# Nanobody substitutions against yeast bL21m

The target is large ribosomal subunit protein bL21m from Saccharomyces cerevisiae.

Target sequence: STKAKTTKTDTTPLKLSNELYAIFKIHNRPYLVTEGDRVILPFKLKQAEVGDILNMTDVTTLGSRNYKLVGHPINTSLYTLKATVVGKTKRAFQTREVTKRRNRRVRHAKSKGDLTILRISELSMN

Starting nanobody: EVQLVESGGGVVQPGGSLRLSCAASGFTFPPIEMYWYRQAAGIERELIASISSDGSTYYVDSVKGRFTISRDNSENTMYLQMNSLRAEDTGLYYCASDRRLRENPDLALVYWGQGTLVTVSS

The predicted pose of the binder on its target:
Amino acid sequence: STKAKTTKTDTTPLKLSNELYAIFKIHNRPYLVTEGDRVILPFKLKQAEVGDILNMTDVTTLGSRNYKLVGHPINTSLYTLKATVVGKTKRAFQTREVTKRRNRRVRHAKSKGDLTILRISELSMN
Amino acid sequence: EVQLVESGGGVVQPGGSLRLSCAASGFTFPPIEMYWYRQAAGIERELIASISSDGSTYYVDSVKGRFTISRDNSENTMYLQMNSLRAEDTGLYYCASDRRLRENPDLALVYWGQGTLVTVSS
Repeated sequence: STKAKTTKTDTTPLKLSNELYAIFKIHNRPYLVTEGDRVILPFKLKQAEVGDILNMTDVTTLGSRNYKLVGHPINTSLYTLKATVVGKTKRAFQTREVTKRRNRRVRHAKSKGDLTILRISELSMN
Repeated sequence: EVQLVESGGGVVQPGGSLRLSCAASGFTFPPIEMYWYRQAAGIERELIASISSDGSTYYVDSVKGRFTISRDNSENTMYLQMNSLRAEDTGLYYCASDRRLRENPDLALVYWGQGTLVTVSS
């Protein structure tokens, strides 16, 4: 480069670590994970099926025992965080709010029906 | 409809070269990031190189200096130039790209090609 500042976060301590964790957000909710963890999302992923692989794009923390990197979010070029969809299932259907509201005919209570189960299949620094 | 089609695989002697291509179609805009993965027999598919829309590249150590990834955004095509091929480079090579989910843009779904076979035999 000539005059452009190529300011890059030093990721060397994390590249040398074999004990990485990540914090990422989905719909502004944080999830702390390590490679191999299961993550249960309380909603359906309409565009994904079992066996599909997802990249996480809103990672706010990558860390190890002695070092962590924080970003808002961290540049996706610095890491690989992949999750594999391993299940799409349902919790028991719940209709409590409909009858509990005593003749509130315009209200339709919807229970949480769908779950998406992910496995963190890869977590590494590039 | 998103499609990724690989080509350019074949049989080559050790020390030889191959150039793989991946044509992407069905994207409204050029993909943000494209990848080459490799799968050897009995091993899980591994990322070997990637390139973003701004030209930034990544290579695993085992292919650095031997493989070069590039892309032509005007034709939505990615290439992998493989030089100094070794027997351990034998495998099925997959093109992949990701696309952010409309309702969950914090997640990007990975789309895969069918793969093209590279065999390096003495």

All structures and outcomes here are computed rather than measured, so each statement about binding is a prediction from a modeled interface.

## CDR3 and the target surface around Leu54

L101S+L109M, numbered sequentially along the nanobody, sends computed binding far below the starting baseline. Binder Leu101 originally rests against target Gln47, and Leu109 against target Asp52 and Leu54. The new design has no reliable pose, so its contacts cannot explain the drop.

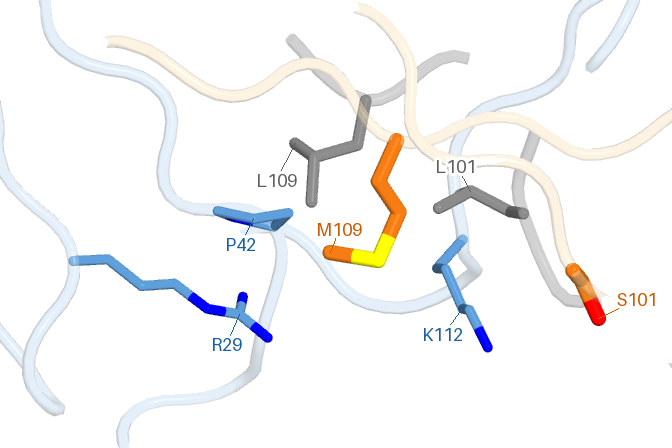
L101S+L109M with the old binder laid onto the new pose, showing old side chains in gray, new ones in orange, and target Arg29, Pro42 and Lys112 in blue. Only one of the repeated predictions is pictured each time, with dashes for its possible hydrogen bonds; the description keeps to bonds found in a majority of the models.

L107Y+A108T is computed to be strongly unfavorable. Binder Leu107 sits among hydrophobic target residues Ile26, Leu45, Leu54 and Met56, while Ala108 pairs its backbone with target Asn55. Tyrosine may be too large and polar for that patch, but no dependable pose emerges to check this.

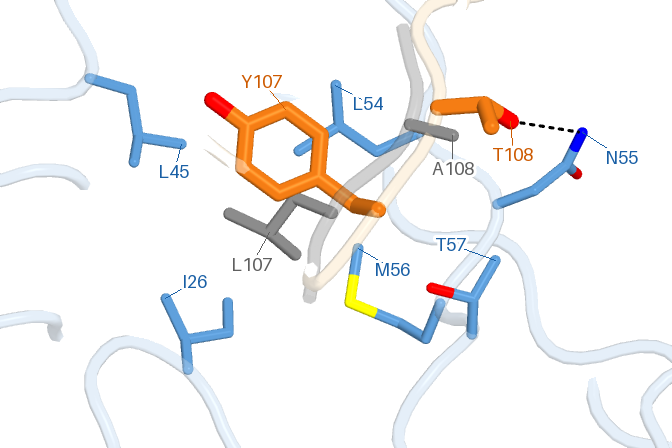
L107Y+A108T with target Ile26, Leu45 and Leu54 through Thr57.

With P105Y+L107V, computed binding goes down sharply. Binder Pro105 makes a backbone hydrogen bond to target Thr57 in the baseline. Replacing proline could loosen the loop, and valine reaches less far than leucine, though the uncertain placement of this design leaves both ideas untested.

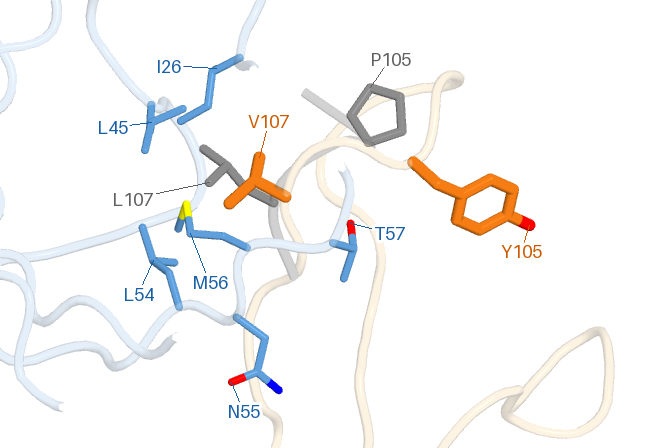
P105Y+L107V with target Ile26, Leu45, Leu54, Met56 and Thr57.

D106S+L109G is computed to be probably unfavorable. Binder Ser106 keeps the backbone bonds to target Thr57 but hydrogen-bonds to the target backbone at Lys25 instead of His27. Binder Gly109 gives up leucine's packing against target Asp52 and Leu54, a plausible cost despite a new salt bridge from binder Arg99 to that aspartate.

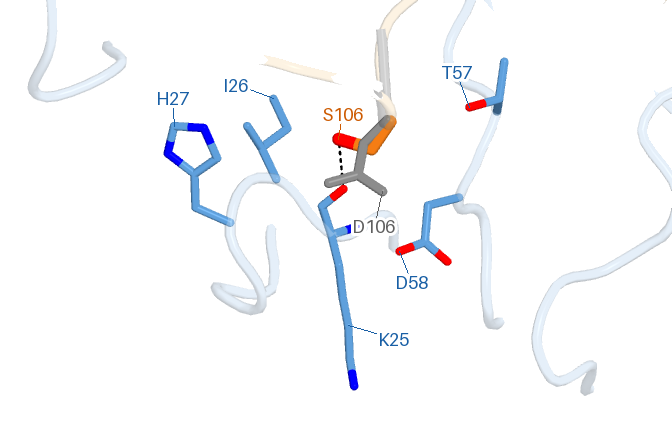
D106S beside target Lys25, Ile26, His27, Thr57 and Asp58.

L107I+V110E leaves computed binding about the same and is not kept. Binder Ile107 touches the same hydrophobic patch as leucine. Binder Glu110 preserves valine's backbone pairing and packing with target Ile53, adding a hydrogen bond to target Asn55 and a salt bridge to target Lys82. Contacts lost elsewhere with target His27 and Thr57 may offset these gains.

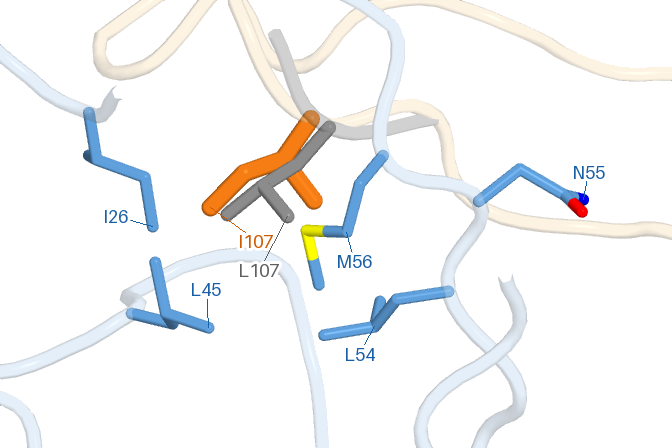
L107I among target Ile26, Leu45, Leu54 and Met56.

N104H+L109K is computed to be favorable and becomes the baseline. Binder His104 retains asparagine's hydrogen bond to target His27 and its packing with target Phe43 and Leu45, and now also lies against His27. Binder Lys109 still covers target Asp52 and Leu54, while adding a salt bridge to Asp52 and a hydrogen bond to the target Gln47 backbone. Lysine plausibly suits this mixed surface because it has a hydrocarbon stem and a charged tip, although either substitution could supply the gain.

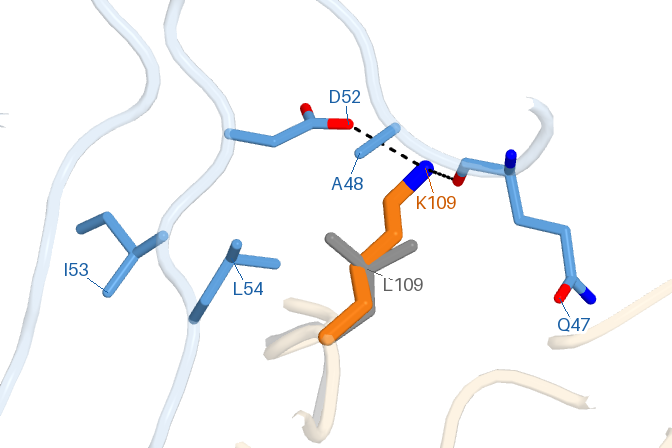
L109K beside target Gln47, Asp52 and Leu54.

## CDR1 and the CDR3 stretch facing target Thr57

Computed binding goes down with E33L+D106L. Binder Leu33 cannot make glutamate's hydrogen bond to target Thr76. Binder Leu106 keeps the backbone bonds to target Thr57, but loses aspartate's bond to the target His27 backbone and puts a nonpolar group against target Asp58. Either lost bond could matter.

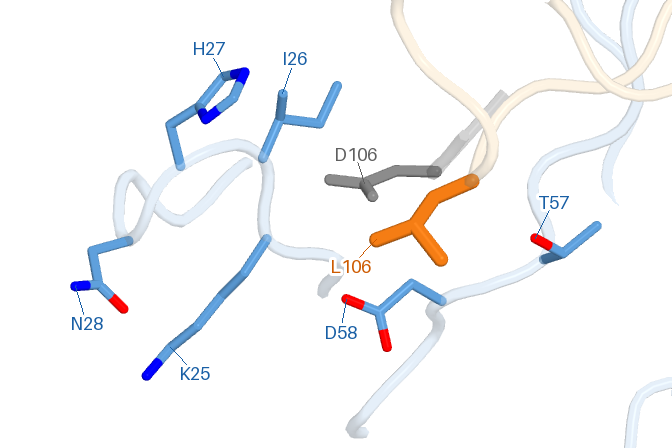
D106L near target Ile26, His27, Thr57 and Asp58.

E33N+L107I nudges computed binding up, and both substitutions carry forward. Binder Asn33 has no persistent contact here, whereas glutamate bonded to target Thr76, and binder Ile107 meets the same target residues as leucine. The contacts do not explain this slight gain.

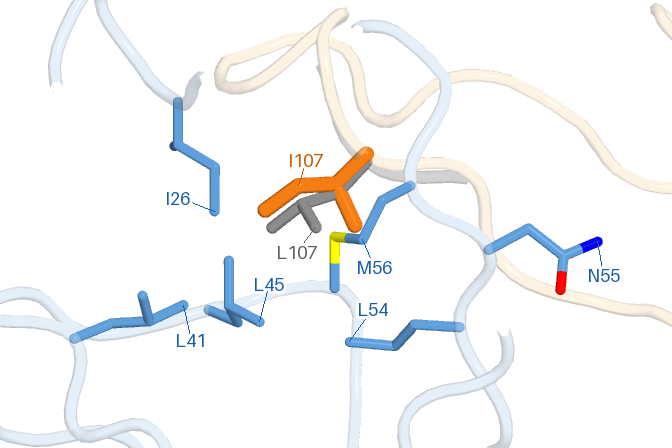
L107I with target Ile26, Leu41, Leu45, Leu54 and Met56.

N33Y+D106L is computed to be unfavorable. Binder Tyr33 gains a hydrogen bond to target Thr76, while Leu106 again trades the bond to target His27 for contact with target Asp58. The decline recurs with a different residue at binder position 33, which points toward Leu106 without isolating it.

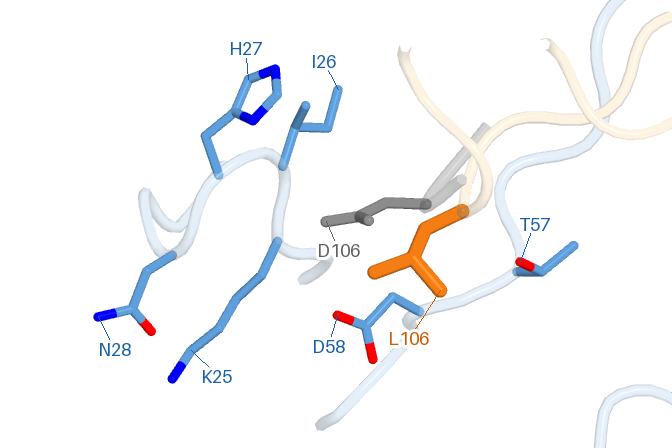
D106L alongside target Lys25 through Asn28, Thr57 and Asp58.

With E103D+D106G, computed binding goes up, giving a new baseline. Binder position 103 only grazes target His27, Lys46 and Gln47 with either acid. Binder Gly106 loses aspartate's contacts with target Ile26 and His27 but keeps the backbone bonds to target Thr57. The backbone may be what counts here, with glycine easing the loop's geometry or removing a negative charge near target Asp58. Elsewhere, binder Ser56 gains a hydrogen bond to target Asn75, and Val110 reaches target Leu54.

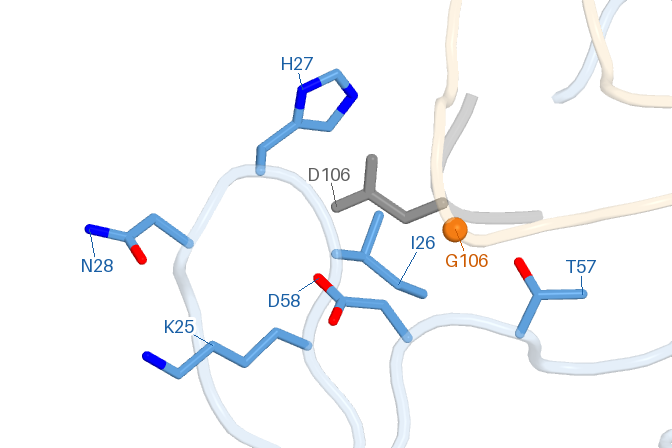
D106G near target Ile26, His27, Thr57 and Asp58.

G106H+V110M takes computed binding down steeply. Both positions keep their backbone bonds, but binder His106 now presses against target Asp58, and Met110 retains target Ile53 while losing valine's contact with target Leu54. Hydrogen bonds from CDR1 and CDR2 also disappear, including one that binder Asn33 makes to target Thr76 in this baseline. The larger side chains may shift how the nanobody sits.

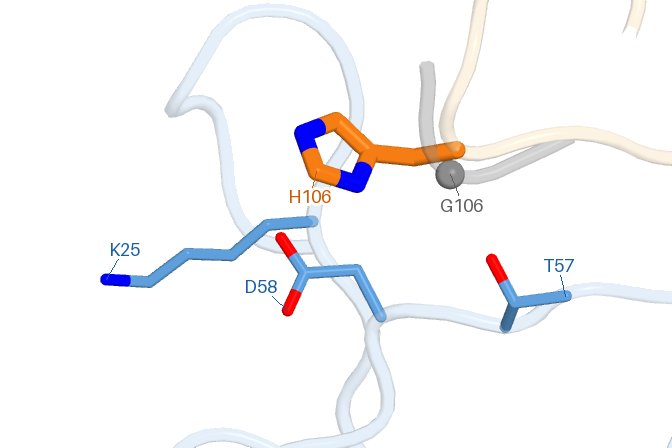
G106H beside target Lys25, Thr57 and Asp58.

## CDR2 and the central CDR3 contacts

S52T+D103G is computed to be slightly favorable and joins the baseline. Binder Ser52 only skims target Thr76, whereas threonine, with its extra methyl group, rests against target Ser77. Binder Gly103 removes a side chain that was scarcely engaged. The added packing may help, even as binder Lys109 loses its bond to the target Gln47 backbone.

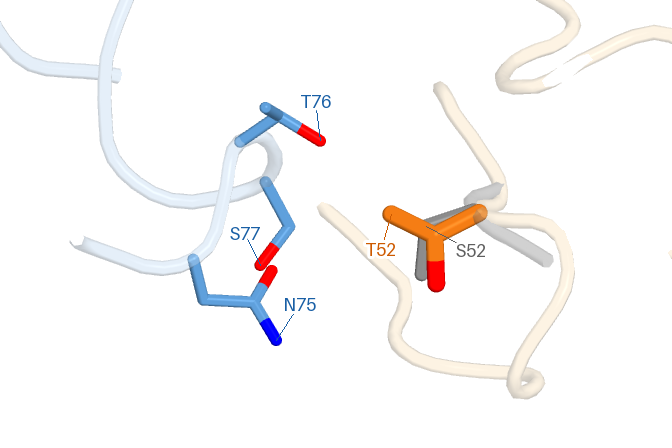
S52T beside target Asn75, Thr76 and Ser77.

For D98Y+H104S, computed binding goes far down. In the baseline, binder Asp98 hydrogen-bonds to target Asn55, and His104 fits against target His27, Phe43 and Leu45. Serine cannot cover the same surface as a ring, and tyrosine is much bulkier than aspartate. Without a trustworthy pose, either remains a possible cause.

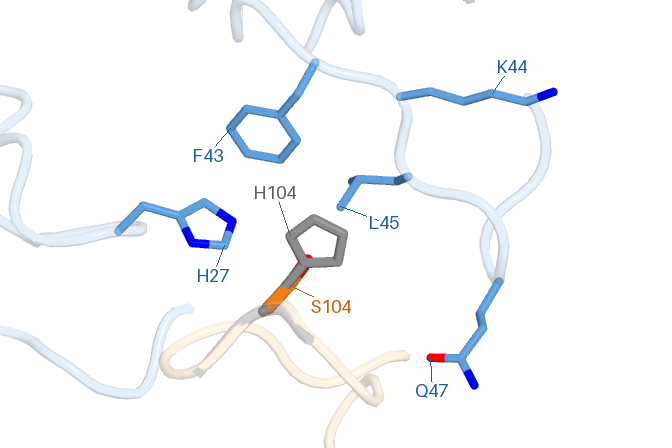
H104S with target His27, Phe43, Lys44, Leu45 and Gln47.

T52N+A108K is computed to be highly unfavorable. Binder Asn52 loses threonine's contact with target Ser77. Binder Lys108 maintains the backbone pairing with target Asn55 and adds packing against target Thr57, yet binder Asn33, Tyr35 and Tyr37 lose their hydrogen bonds to target Thr76, Asn55 and Lys82, respectively. A new local contact can come with losses across the interface.

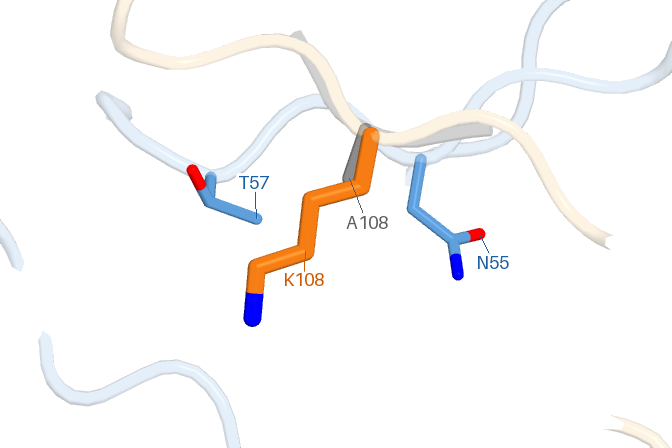
A108K beside target Asn55 and Thr57.

T57I+I107D produces a large fall in computed binding. The binder's own Thr57 only brushes target Ser77, while its Ile107 nestles against target Ile26, Leu54 and Met56. Burying a carboxylate among those nonpolar groups should be costly, making Asp107 the likelier cause, although the model finds no convincing pose.

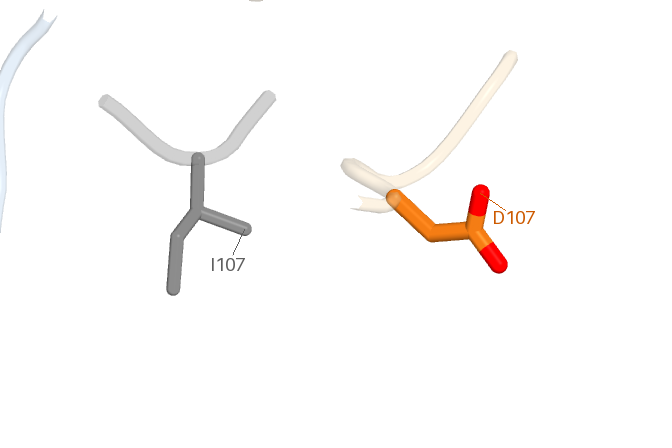
I107D with the old binder laid onto the new pose and no target residue near enough to draw.

Computed binding also goes down markedly with D54Y+A108H. Binder Asp54 hardly meets target Asn75, and tyrosine finds no stable partner. Binder His108 behaves like lysine, keeping its backbone bond and leaning on target Thr57 while binder Asn33 and Tyr35 lose their hydrogen bonds. This suggests limited room at binder position 108.

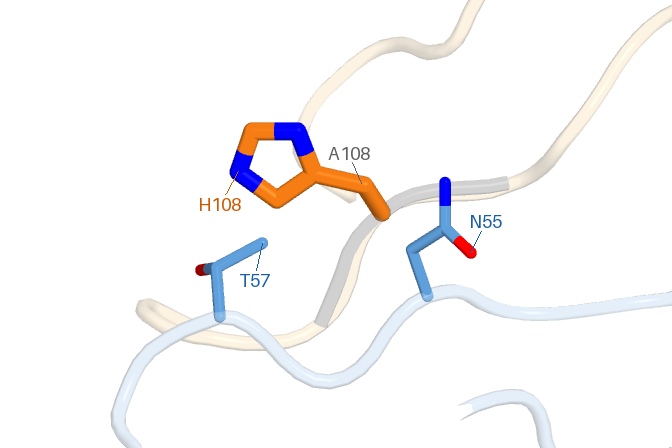
A108H beside target Asn55 and Thr57.

Y58T+G106T is computed to be very unfavorable. Shortening binder Tyr58 removes its packing against target Asn126. Binder Thr106 adds a hydrogen bond to the target Lys25 backbone and touches target Asp58, but CDR2 also loses contacts with target Asn75 and Ser77. Both the missing ring and crowding at binder position 106 are plausible costs.

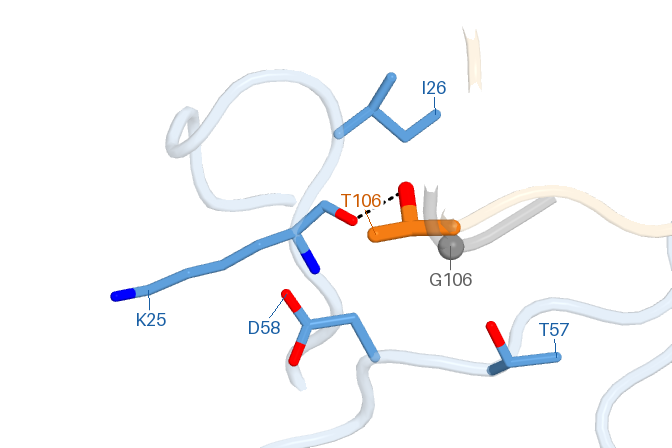
G106T near target Lys25, Ile26, Thr57 and Asp58.

## CDR3 around target Leu45

L101V+A108K drives computed binding far down. Binder Val101 still reaches target Gln47 but loses leucine's contact with target Leu45. Binder Lys108 again meets target Thr57, and the hydrogen bonds from binder Asn33, Tyr35 and Tyr37 again vanish. Seeing the same losses with a different accompanying substitution strengthens the case against bulk at position 108.

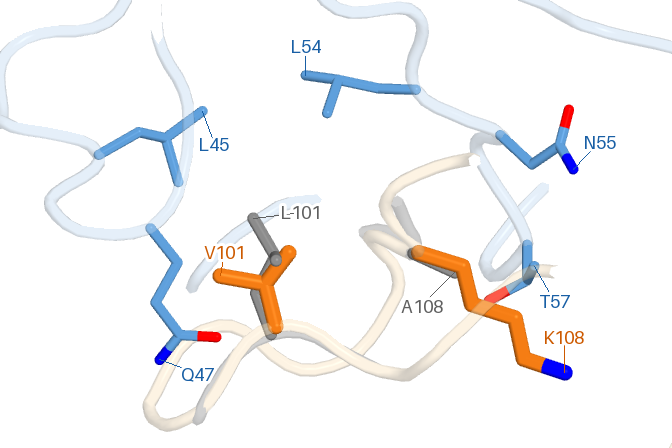
L101V+A108K with target Leu45, Gln47, Leu54, Asn55 and Thr57.

H104F+G106L is computed to be unfavorable. Binder Phe104 preserves histidine's packing and extends it to target Ile26, but its ring cannot form the hydrogen bond to target His27. Binder Leu106 once more lies against target Asp58, which glycine left alone. Either change could outweigh the extra packing.

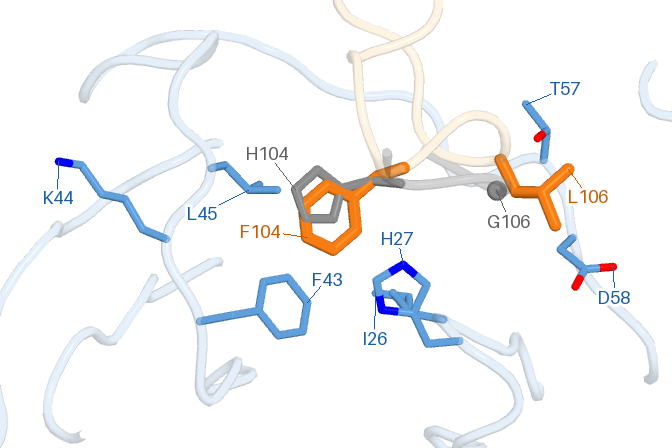
H104F+G106L with target Ile26, His27, Phe43, Leu45, Thr57 and Asp58.

## The whole interface

The best design carries E33N+S52T+E103G+N104H+D106G+L107I+L109K, and its computed binding is far above that of the starting nanobody, with a confidently modeled interface.

Final sequence: EVQLVESGGGVVQPGGSLRLSCAASGFTFPPINMYWYRQAAGIERELIASITSDGSTYYVDSVKGRFTISRDNSENTMYLQMNSLRAEDTGLYYCASDRRLRGHPGIAKVYWGQGTLVTVSS

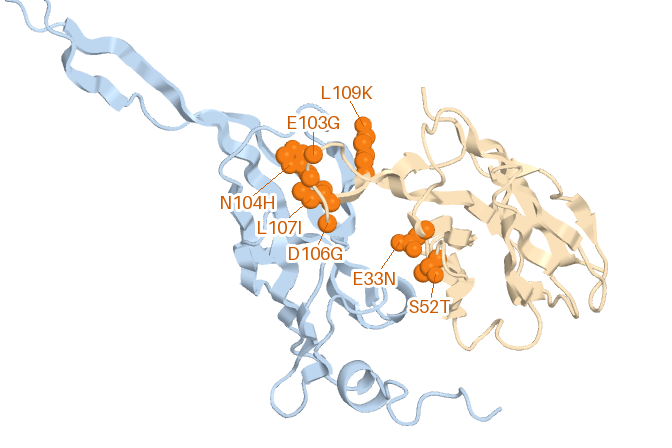
The final complex, with the target in pale blue, the binder in pale orange and side chains that differ from the start as orange spheres.

The predictions favor a CDR3 that pairs its backbone with the target's, placing binder Gly106, Ala108 and Val110 opposite target Thr57, Asn55 and Ile53. Along this stretch, they favor isoleucine or leucine at binder position 107 for target Ile26, Leu54 and Met56, and lysine at 109 for target Asp52. Binder position 104 appears to suit histidine, which can both pack and hydrogen-bond at target His27, while binder Leu101 spans target Leu45 and Gln47.

Around that core, the favored model has polar binder side chains bonding to the target: Tyr35 and Asp98 to target Asn55, Tyr37 to target Lys82, Asn33 to target Thr76, and Ser56 to target Asn75. Binder Thr52 and Tyr58 add packing against target Ser77 and Asn126.

Because the substitutions come in pairs, preferences at single positions remain inferences. The most consistent predictions argue against enlarging binder Ala108, placing bulk at binder position 106 beside target Asp58, or giving binder position 107 a charged, aromatic or shorter side chain.